# Designing a minibinder for a Nudix hydrolase domain

The target was a Nudix hydrolase domain-containing protein, from a family known for cleaving nucleoside diphosphate derivatives. Its site had a floor of strands lined with small and nonpolar residues, a cluster of glutamates, and loops carrying tyrosine and arginine side chains.

The target sequence: MTAADTDTQADPDPRPRPTTATAAGPDPAGSAGSAGAAAATAPTASALGSPAAANPPGTGAAAADPAYAAYIAGLPRVLAGAATLFRDTGGRVLLVEPNYREGWGLPGGTVESDEGETPRQGARRETAEEIGLDIEPGRLLAVDWARGSGRPPVVAYLYDGGVLTAGELASIRLQEEELLSWRMVAPDDLGGHLPPTTTRRVLAALEALDAGSGPAELEDGHRVG

The starting minibinder, 63 residues long: MNARVKAIFLGDDVGVRLEIEGIPDFLEKEVYRRLMRRIKKMKLNNQEDVDKEFEEVLKEVLG

This is the structural model for those sequences.
């Protein structure tokens, strides 16, 4: 892939209409209603046997207790990814073209969880970094357990970014160190741009959005719930 | 893992472009970002040194 390849596939229609694709009534729990389960990832305190009940200062200070740190380091891990589904008024999906491989993807990236970042925060950060827009993500549309061969799985979080206005589309500024171009792509054409698993994930997210249902629960892009 | 990287050196002080294969989804982006940071900091200028750093980055990302 050459640096001289000018991407001309950017959709020339910069004036999207506000979407009316919301299927559910108002979200009475608010968008934060998806946040509550973070504590469920905490390790079991009894995995090293029954430690003495009286732990002095440093309960929860994993770095100061070598046995606890070793226990934590030995637990199975997954990686978290977060991405955002942006649409135009015609229902096309925003894709970006990375400069380090063939094909397209959604704005997004790995969640910096070791620094306290959540998937929602990661989706917002990646949008700002990659396309220059600071947009608070809306509803969670899909969670996908993406298995890897010979590597940890990735849990992919896909958030609704809403419908981009003409002003927002005109304001896209790509991270040129990573991205060549952007494009608005109709759902029927996603399979020609995205890998199969990602295509299934995005289509399931669009279905959840249209139905107003909770997030799609996926494994390698296939519904399991 | 059959992950590979190809480095295309664009000339003195112009930079380098990477083509990464065999790493799916979000992992490829993280690998790209880390490897580019190393290439720039260490001023790598040949494929063999990039390959060495690529293997180290894979270990970091995959644990």
């Amino acid at each position: 892939m050459t640096a001289a390849d000018t991407d001309t596939q950017a959709d020339p229609d910069p004036r999207p209409r506000p979407t009316t694709a919301t299927a559910a009534g108002p979200d009475p729990a608010g968008s934060a209603g998806s946040a509550g389960a973070a504590a469920a990832t905490a390790p079991t305190a009894s995995a090293l046997g029954s430690p003495a009940a009286a732990n002095p200062p440093g309960t929860g200070a994993a770095a100061a207790d070598p046995a606890y740190a070793a226990y934590i380091a030995g637990l199975p891990r997954v990686l978290a990814g977060a991405a955002t589904l942006f649409r135009d008024t015609g229902g096309r999906v925003l894709l970006v073209e990375p400069n380090y491989r063939e094909g397209w993807g959604l704005p997004g990236g790995t969640v910096e969880s070791d620094e306290g970042e959540t998937p929602r925060q990661g989706a917002r950060r990646e949008t700002a970094e990659e396309i220059g827009l600071d947009i608070e993500p809306g509803r969670l549309l899909a969670v996908d357990w993406a298995r890897g061969s010979g590597r940890p799985p990735v849990v992919a979080y896909l958030y609704d970014g809403g419908v981009l206005t003409a002003g927002e589309l005109a304001s896209i500024r790509l991270q040129e160190e990573e991205l060549l171009s952007w494009r608005m792509v109709a759902p029927d054409d996603l399979g020609g741009h995205l890998p199969p698993t990602t295509t299934r994930r995005v289509l399931a997210a669009l279905e959840a959005l249209d139905a107003g249902s909770g997030p799609a629960e996926l494994e390698d892009g296939h519904r399991v719930g | 893992m059959n992950a590979r990287v190809k480095a295309i050196f664009l000339g003195d002080d112009v930079g380098v472009r990477l083509e990464i294969e065999g790493i799916p989804d979000f992992l490829e982006k993280e690998v790209y970002r880390r490897l580019m940071r190393r290439i720039k900091k260490m001023k790598l200028n040949n494929q063999e040194d990039v390959d060495k750093e690529f293997e180290e980055v894979l270990k970091e990302v995959l644990g």

The binder's first helix set F26 against the floor and directed K29 and R33 toward the glutamates, while its second strand ran alongside target Y100. A script chose the mutations for each candidate and applied them to the parent sequence, meaning the best design so far. All interfaces here were predicted, and the changes in binding were computed from them rather than measured. Mutations always refer to the binder.

## The strand edge and the floor

The first candidate, E19A, was predicted to be harmless, with no real gain, and the parent sequence stayed. Glutamate and alanine alike only grazed target Y100 from the second strand. The binder shifted and its R17 gained a hydrogen bond to the backbone of target N99, to no evident benefit.

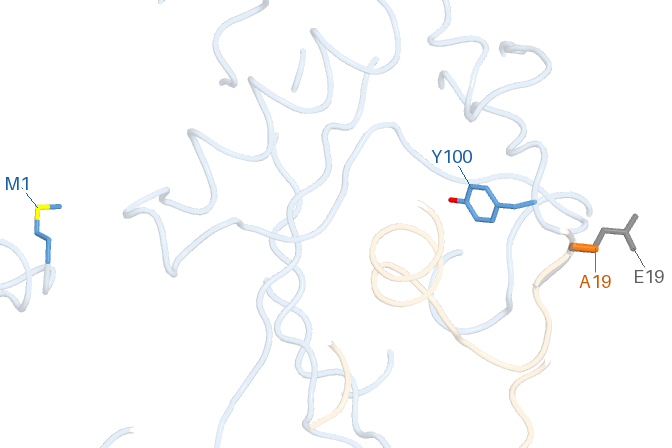
E19A near target M1 and Y100, with the old side chain in gray, the new one in orange and the target's residues in blue. Only one of the repeated predictions is pictured each time, with dashes for its possible hydrogen bonds; the discussion ignores those that don't recur across predictions.

F26Y was predicted to weaken binding severely. The binder's phenylalanine had nestled against target G81, A82, A83, G108, G109, V154 and A156, and the tyrosine version could not be placed reliably. Tyrosine adds only a hydroxyl, so this snug, largely nonpolar spot probably lacked room or a partner for it.

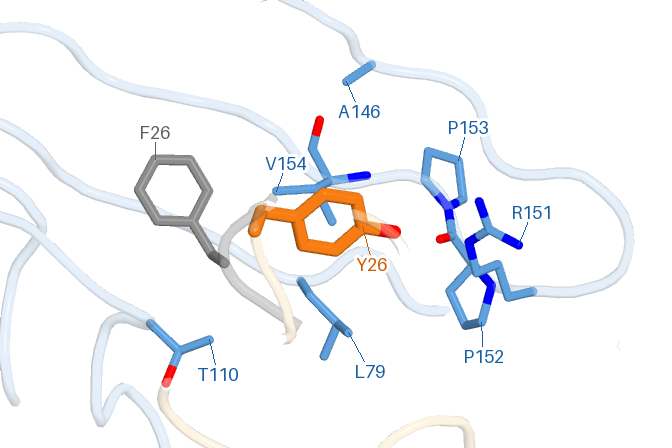
F26Y laid onto the parent's pose, with target residues including L79, T110, P152 and V154.

F26N with K40Y came out far behind in the prediction, again without a dependable pose. Asparagine is too small and polar to replace an aromatic ring on the floor, and tyrosine could not reproduce the salt bridge from binder K40, farther along the helix, to target E177. Either loss could have mattered.

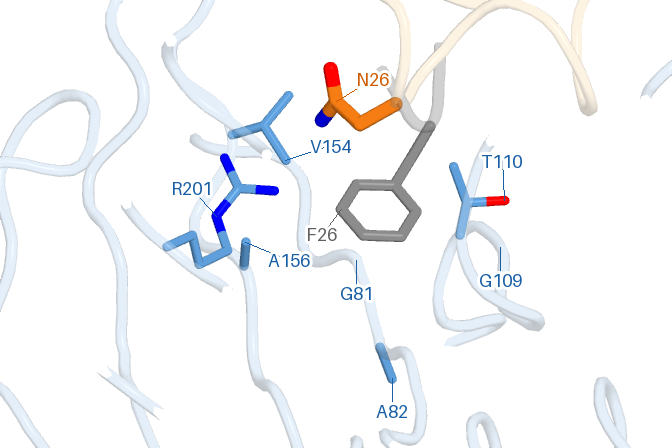
F26N laid onto the parent's pose, with target residues including G81, A82, G109 and V154.

## The charged face of the first helix

E30H was predicted to be harmful. Binder E30 had hydrogen-bonded to target T110, whereas histidine merely rested against it, and the bridge from binder K40 to target E177 also disappeared. A carboxylate may have been the better partner for this threonine.

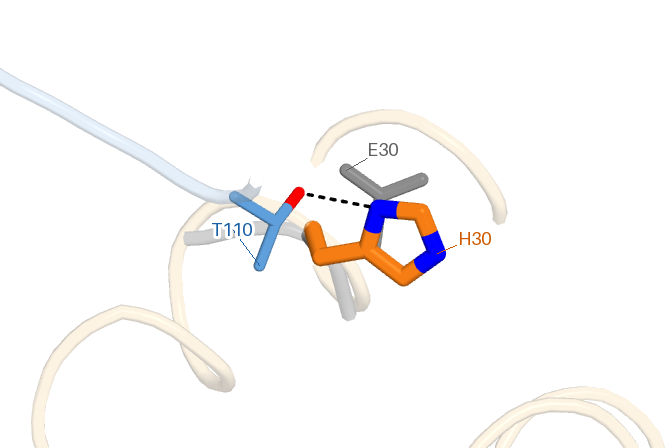
E30H beside target T110.

The combination of E19A, E28I and K29R was far less likely to bind, by the model, and yielded no trustworthy complex. Binder E28 had lain against target Y100 and formed a salt bridge with R101, which isoleucine cannot do. Binder K29 had bonded to the backbone of target G108 and paired with E130, an arrangement that arginine's broader tip might not fit. Since E19A alone had been harmless, suspicion fell on the helix mutations.

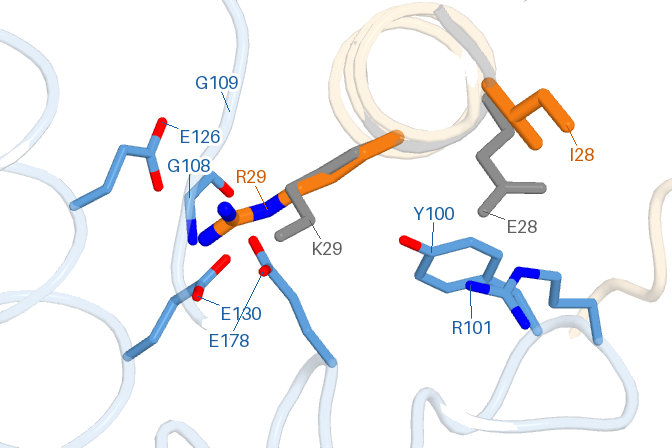
K29R and E28I laid onto the parent's pose, near target Y100, R101, G108 and E130.

Together, F26Y, K29R and R33N were predicted to be very harmful, leaving the binder's placement uncertain. Binder R33 had formed salt bridges with target E126, E129, E130 and E178, despite the positive R125 nearby, and asparagine has neither its reach nor its charge. F26Y had been very damaging alone, however, so the cost of the other mutations remained unknown.

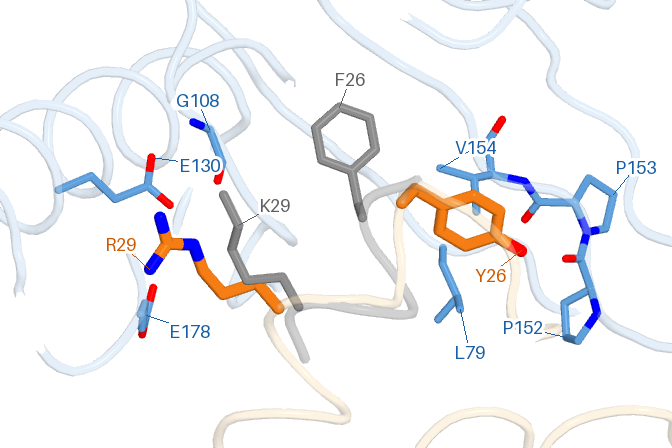
K29R and F26Y overlaid on the parent's pose, near target L79, G108, E130 and V154.

## Around the target's Y100 loop

R17L was predicted to strengthen binding greatly, and this candidate became the parent sequence. On the second strand, arginine had only brushed target N99, while leucine settled against Y100. The binder moved, so that the backbone hydrogen bond with Y100 came from its L18 instead of I20, and its K29 replaced E28 against that tyrosine. Nonpolar contact with Y100, along with the new strand pairing, plausibly explained the gain.

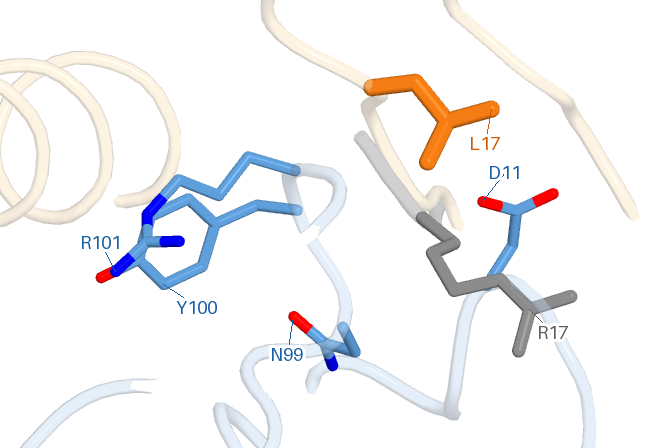
R17L with the old binder laid onto the new pose, near target N99, Y100 and R101.

A candidate carrying K29L, E30F and L62E fell far behind in the prediction, with no credible pose. The new hydrophobic side chains could not supply the polar links from binder K29 to target G108 and E130, or from binder E30 to target T110. On the binder's second helix, L62 had leaned on target R151. The damage could not be assigned to any one mutation.

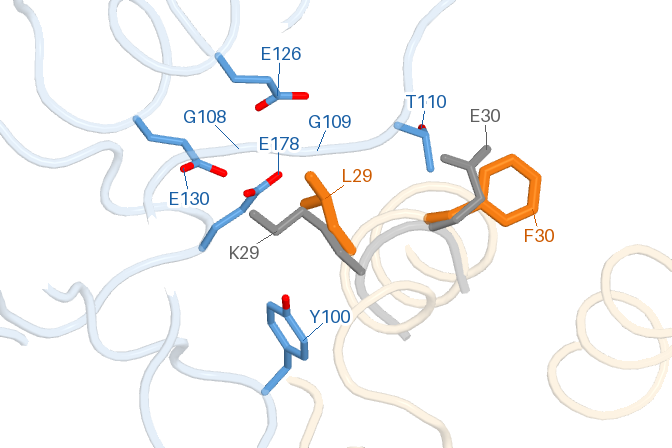
K29L and E30F laid onto the parent's pose, near target Y100, G108, T110 and E130.

L17K was predicted to weaken binding sharply. Lysine hydrogen-bonded to the backbone of target N99 but gave up leucine's contact with Y100. The backbone pairing slipped from binder L18 back to I20, and binder L62 left target R151. This reversal suggested that the new hydrogen bond was a poor substitute for holding Y100 in the parent's arrangement.

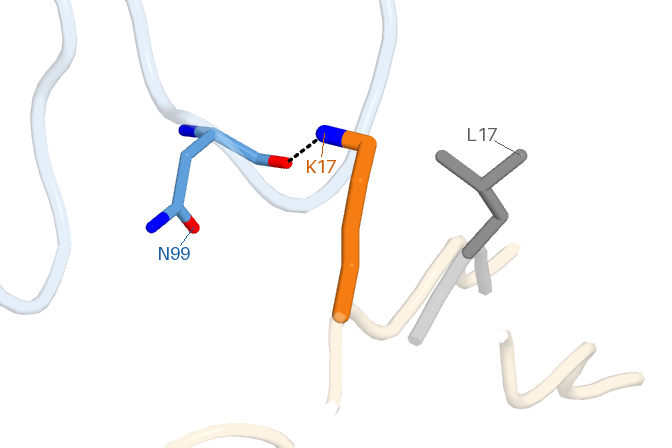
L17K with the old binder laid onto the new pose, beside target N99.

V14F, L17F and R33H together made the design much less likely to bind, by the model. Binder position 14 had no lasting contact either way, and F17 only skimmed target N99 instead of lying on Y100, so hydrophobicity alone did not secure that contact. H33 hydrogen-bonded to target E178 but lost arginine's salt bridges to E126, E130 and E178, as might be expected of a shorter, mostly neutral residue. In the shifted pose, binder K29 gained a bridge to target E126, while binder E30 lost its bond to target T110.

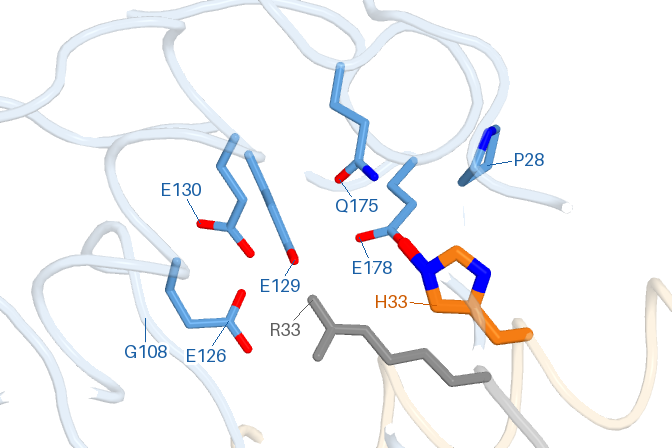
R33H among target residues including E126, E129, E130 and E178.

## The binder's N-terminus and the flanks of the first helix

M1H came out level in the prediction and was not kept. Although the pose moved, neither residue at the binder's N-terminus made sustained contact with the target.

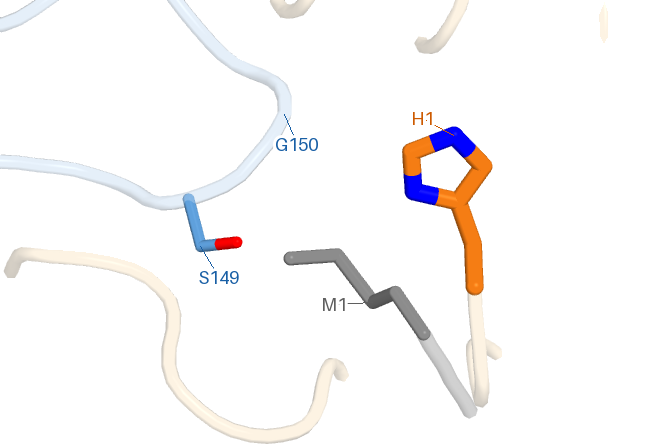
Binder M1H with target S149 and G150.

D25G, E28L and K40R were jointly predicted to be very harmful. Binder D25 had lightly touched target R101 and T198, whereas glycine made no stable contact and may have loosened the helix. L28 still lay against target R101 but lost the salt bridge. Binder K40 had no regular partner in this parent, and R40 scarcely reached target E177. The pose also shifted, and the individual effects could not be separated.

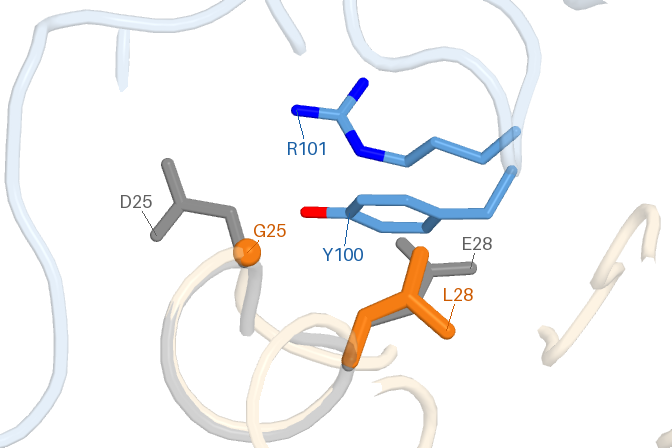
E28L and D25G with the old binder laid onto the new pose, near target Y100 and R101.

D25N with Y32F came out behind in the prediction. As the binder shifted, N25 gained a hydrogen bond to target R101, though it lacked the negative charge that suits an arginine neighbor. F32 stayed against target Y100 and E178 but, without a hydroxyl, lost the bond to the backbone of E177. The missing charge, the missing hydroxyl or both may have been responsible.

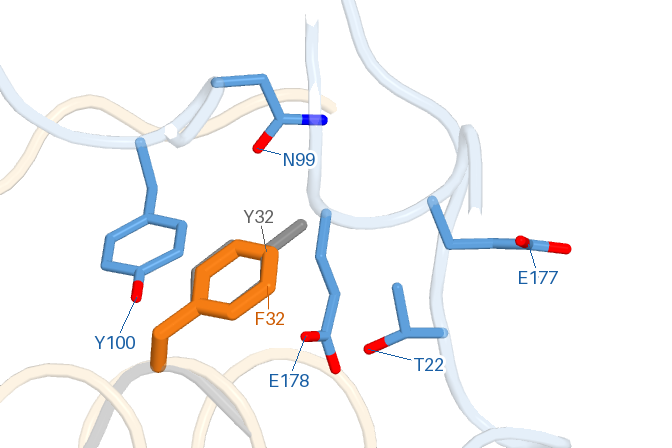
Y32F with the old binder laid onto the new pose, near target N99, Y100, E177 and E178.

K40R alone was predicted to weaken binding greatly, and no reliable pose emerged. The swap preserved the charge, and the parent's lysine had no consistent contact, so the contacts did not explain the result. It did mean that K40R might have contributed to the earlier loss alongside D25G and E28L.

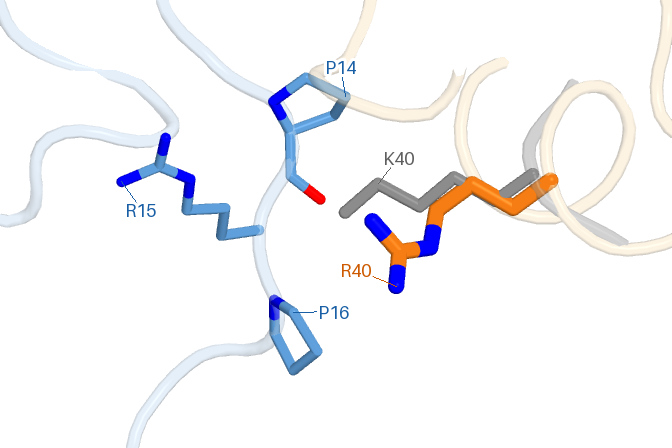
K40R laid onto the parent's pose, with target P14, R15 and P16.

## The binder's strands and the loop before the first helix

D13K, L17K and E21D together came out ahead in the prediction and formed the new parent sequence. Binder positions 13, on the second strand, and 21, in the following loop, had no settled target contact before or after. The pose shifted, and this time K17 both bonded to the backbone of target N99 and lay against Y100, as lysine's charged tip and long hydrocarbon stem allow. Since L17K alone had been very harmful, one or both companions presumably changed how it sat.

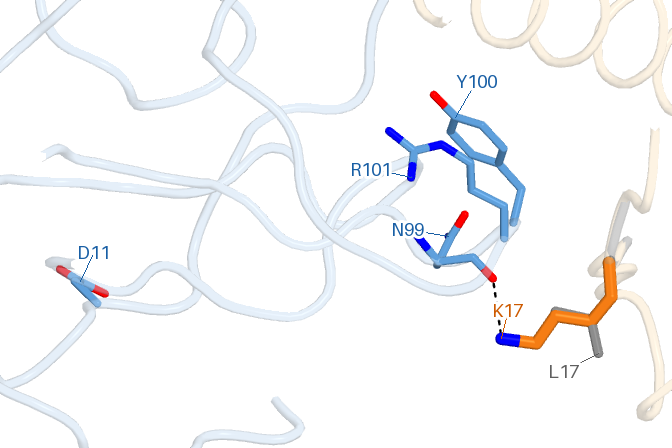
L17K near target D11, N99, Y100 and R101.

G22D with P24E was predicted to be helpful, and both loop mutations were carried forward. Where glycine had no steady partner, D22 touched and hydrogen-bonded to target S149. E24 preserved proline's contact with target V154 and added a salt bridge to R201, while binder L27 gained contact with target P152. Both acidic side chains found suitable partners, so neither could take sole credit.

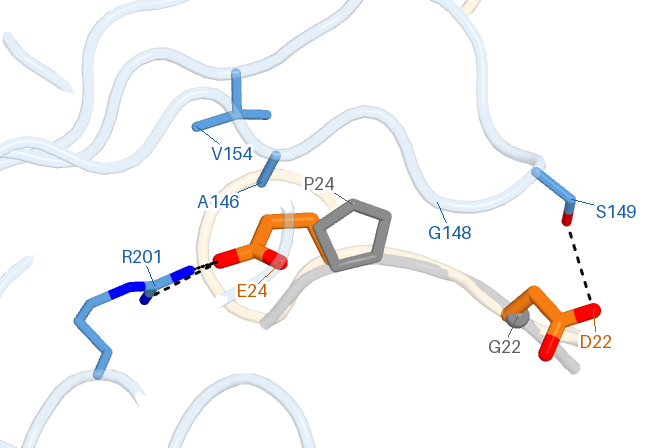
P24E and G22D with target residues including S149, V154 and R201.

L10K with V31I was predicted to be harmless but no better, leaving the parent sequence in place. Neither position, on the first strand and first helix respectively, engaged the target before or after. Binder L27 traded target P152 for R151, and binder D21 gained a backbone hydrogen bond with R151, with little net effect.

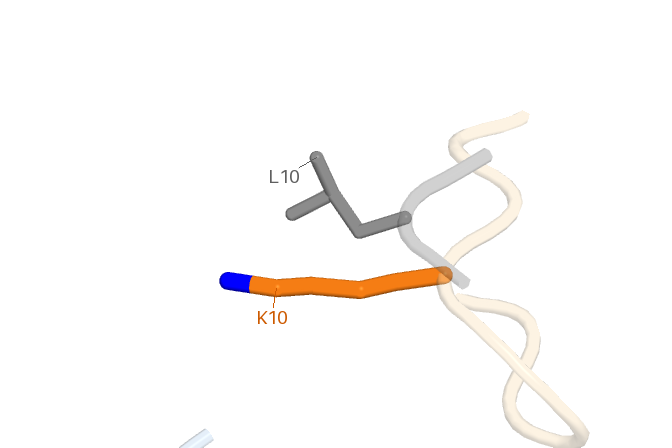
L10K, with no target residue close enough to be drawn.

K17L with V50I was about as likely to bind as the parent sequence, by the model, and was not adopted. Leucine kept the contact with target Y100 but dropped the bond to N99, while position 50, on the second helix, stayed out of the interface. Binder D21 and D22 gained backbone hydrogen bonds with target R151, as binder L27, E28 and K40 lost their respective contacts with target P152, Y100 and E177. The tie fitted the idea that reaching Y100 mattered more at position 17 than bonding to N99.

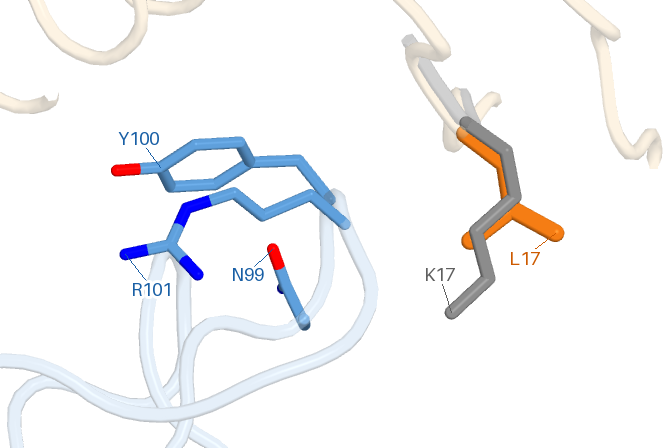
K17L beside target N99, Y100 and R101.

## The whole interface

The best design was the one produced by G22D and P24E. It differed from the start by D13K, R17K, E21D, G22D and P24E, and came out far ahead of it in the prediction, with a confidently modelled interface.

Its sequence: MNARVKAIFLGDKVGVKLEIDDIEDFLEKEVYRRLMRRIKKMKLNNQEDVDKEFEEVLKEVLG

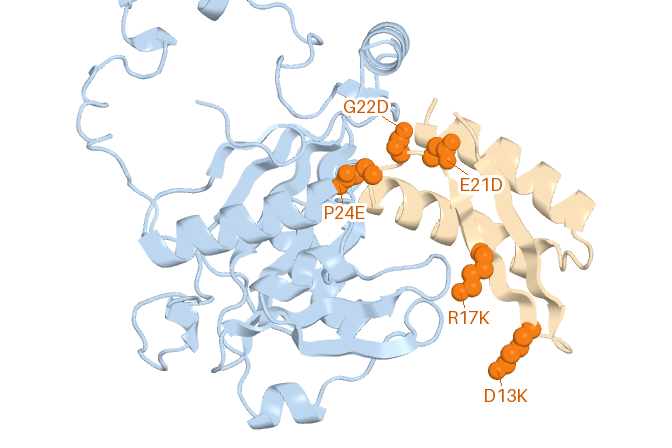
The final complex, with the target in pale blue, the binder in pale orange and the side chains that differ from the start as orange spheres.

The predictions favored a binder helix with phenylalanine at 26 on the target's glycine- and alanine-rich floor, next to L27 against target L79 and V154. Around this nonpolar center, the best design kept complementary polar groups: binder K29 and R33 facing the glutamate cluster, D25 and E28 paired with target R101, E30 bonded to target T110, and Y32 and K40 reaching target E177. Single mutations supported F26, E30 and K40, while the other polar positions were changed only in combinations.

On the second strand, the predictions favored a side chain at 17 that lay against target Y100, with binder L18 supplying the backbone pairing. Leucine served, as did lysine in a suitable sequence context. In the following loop, they favored acidic residues at 22 and 24, tested as a pair, facing target S149 and R201.

The changes to avoid, by the model, were added polarity at binder position 26, histidine at 30, a residue at 17 that let go of Y100, and combinations that stripped the helix of its charged or hydrogen-bonding groups. Even swaps as conservative as F26Y and K40R were predicted to be very harmful.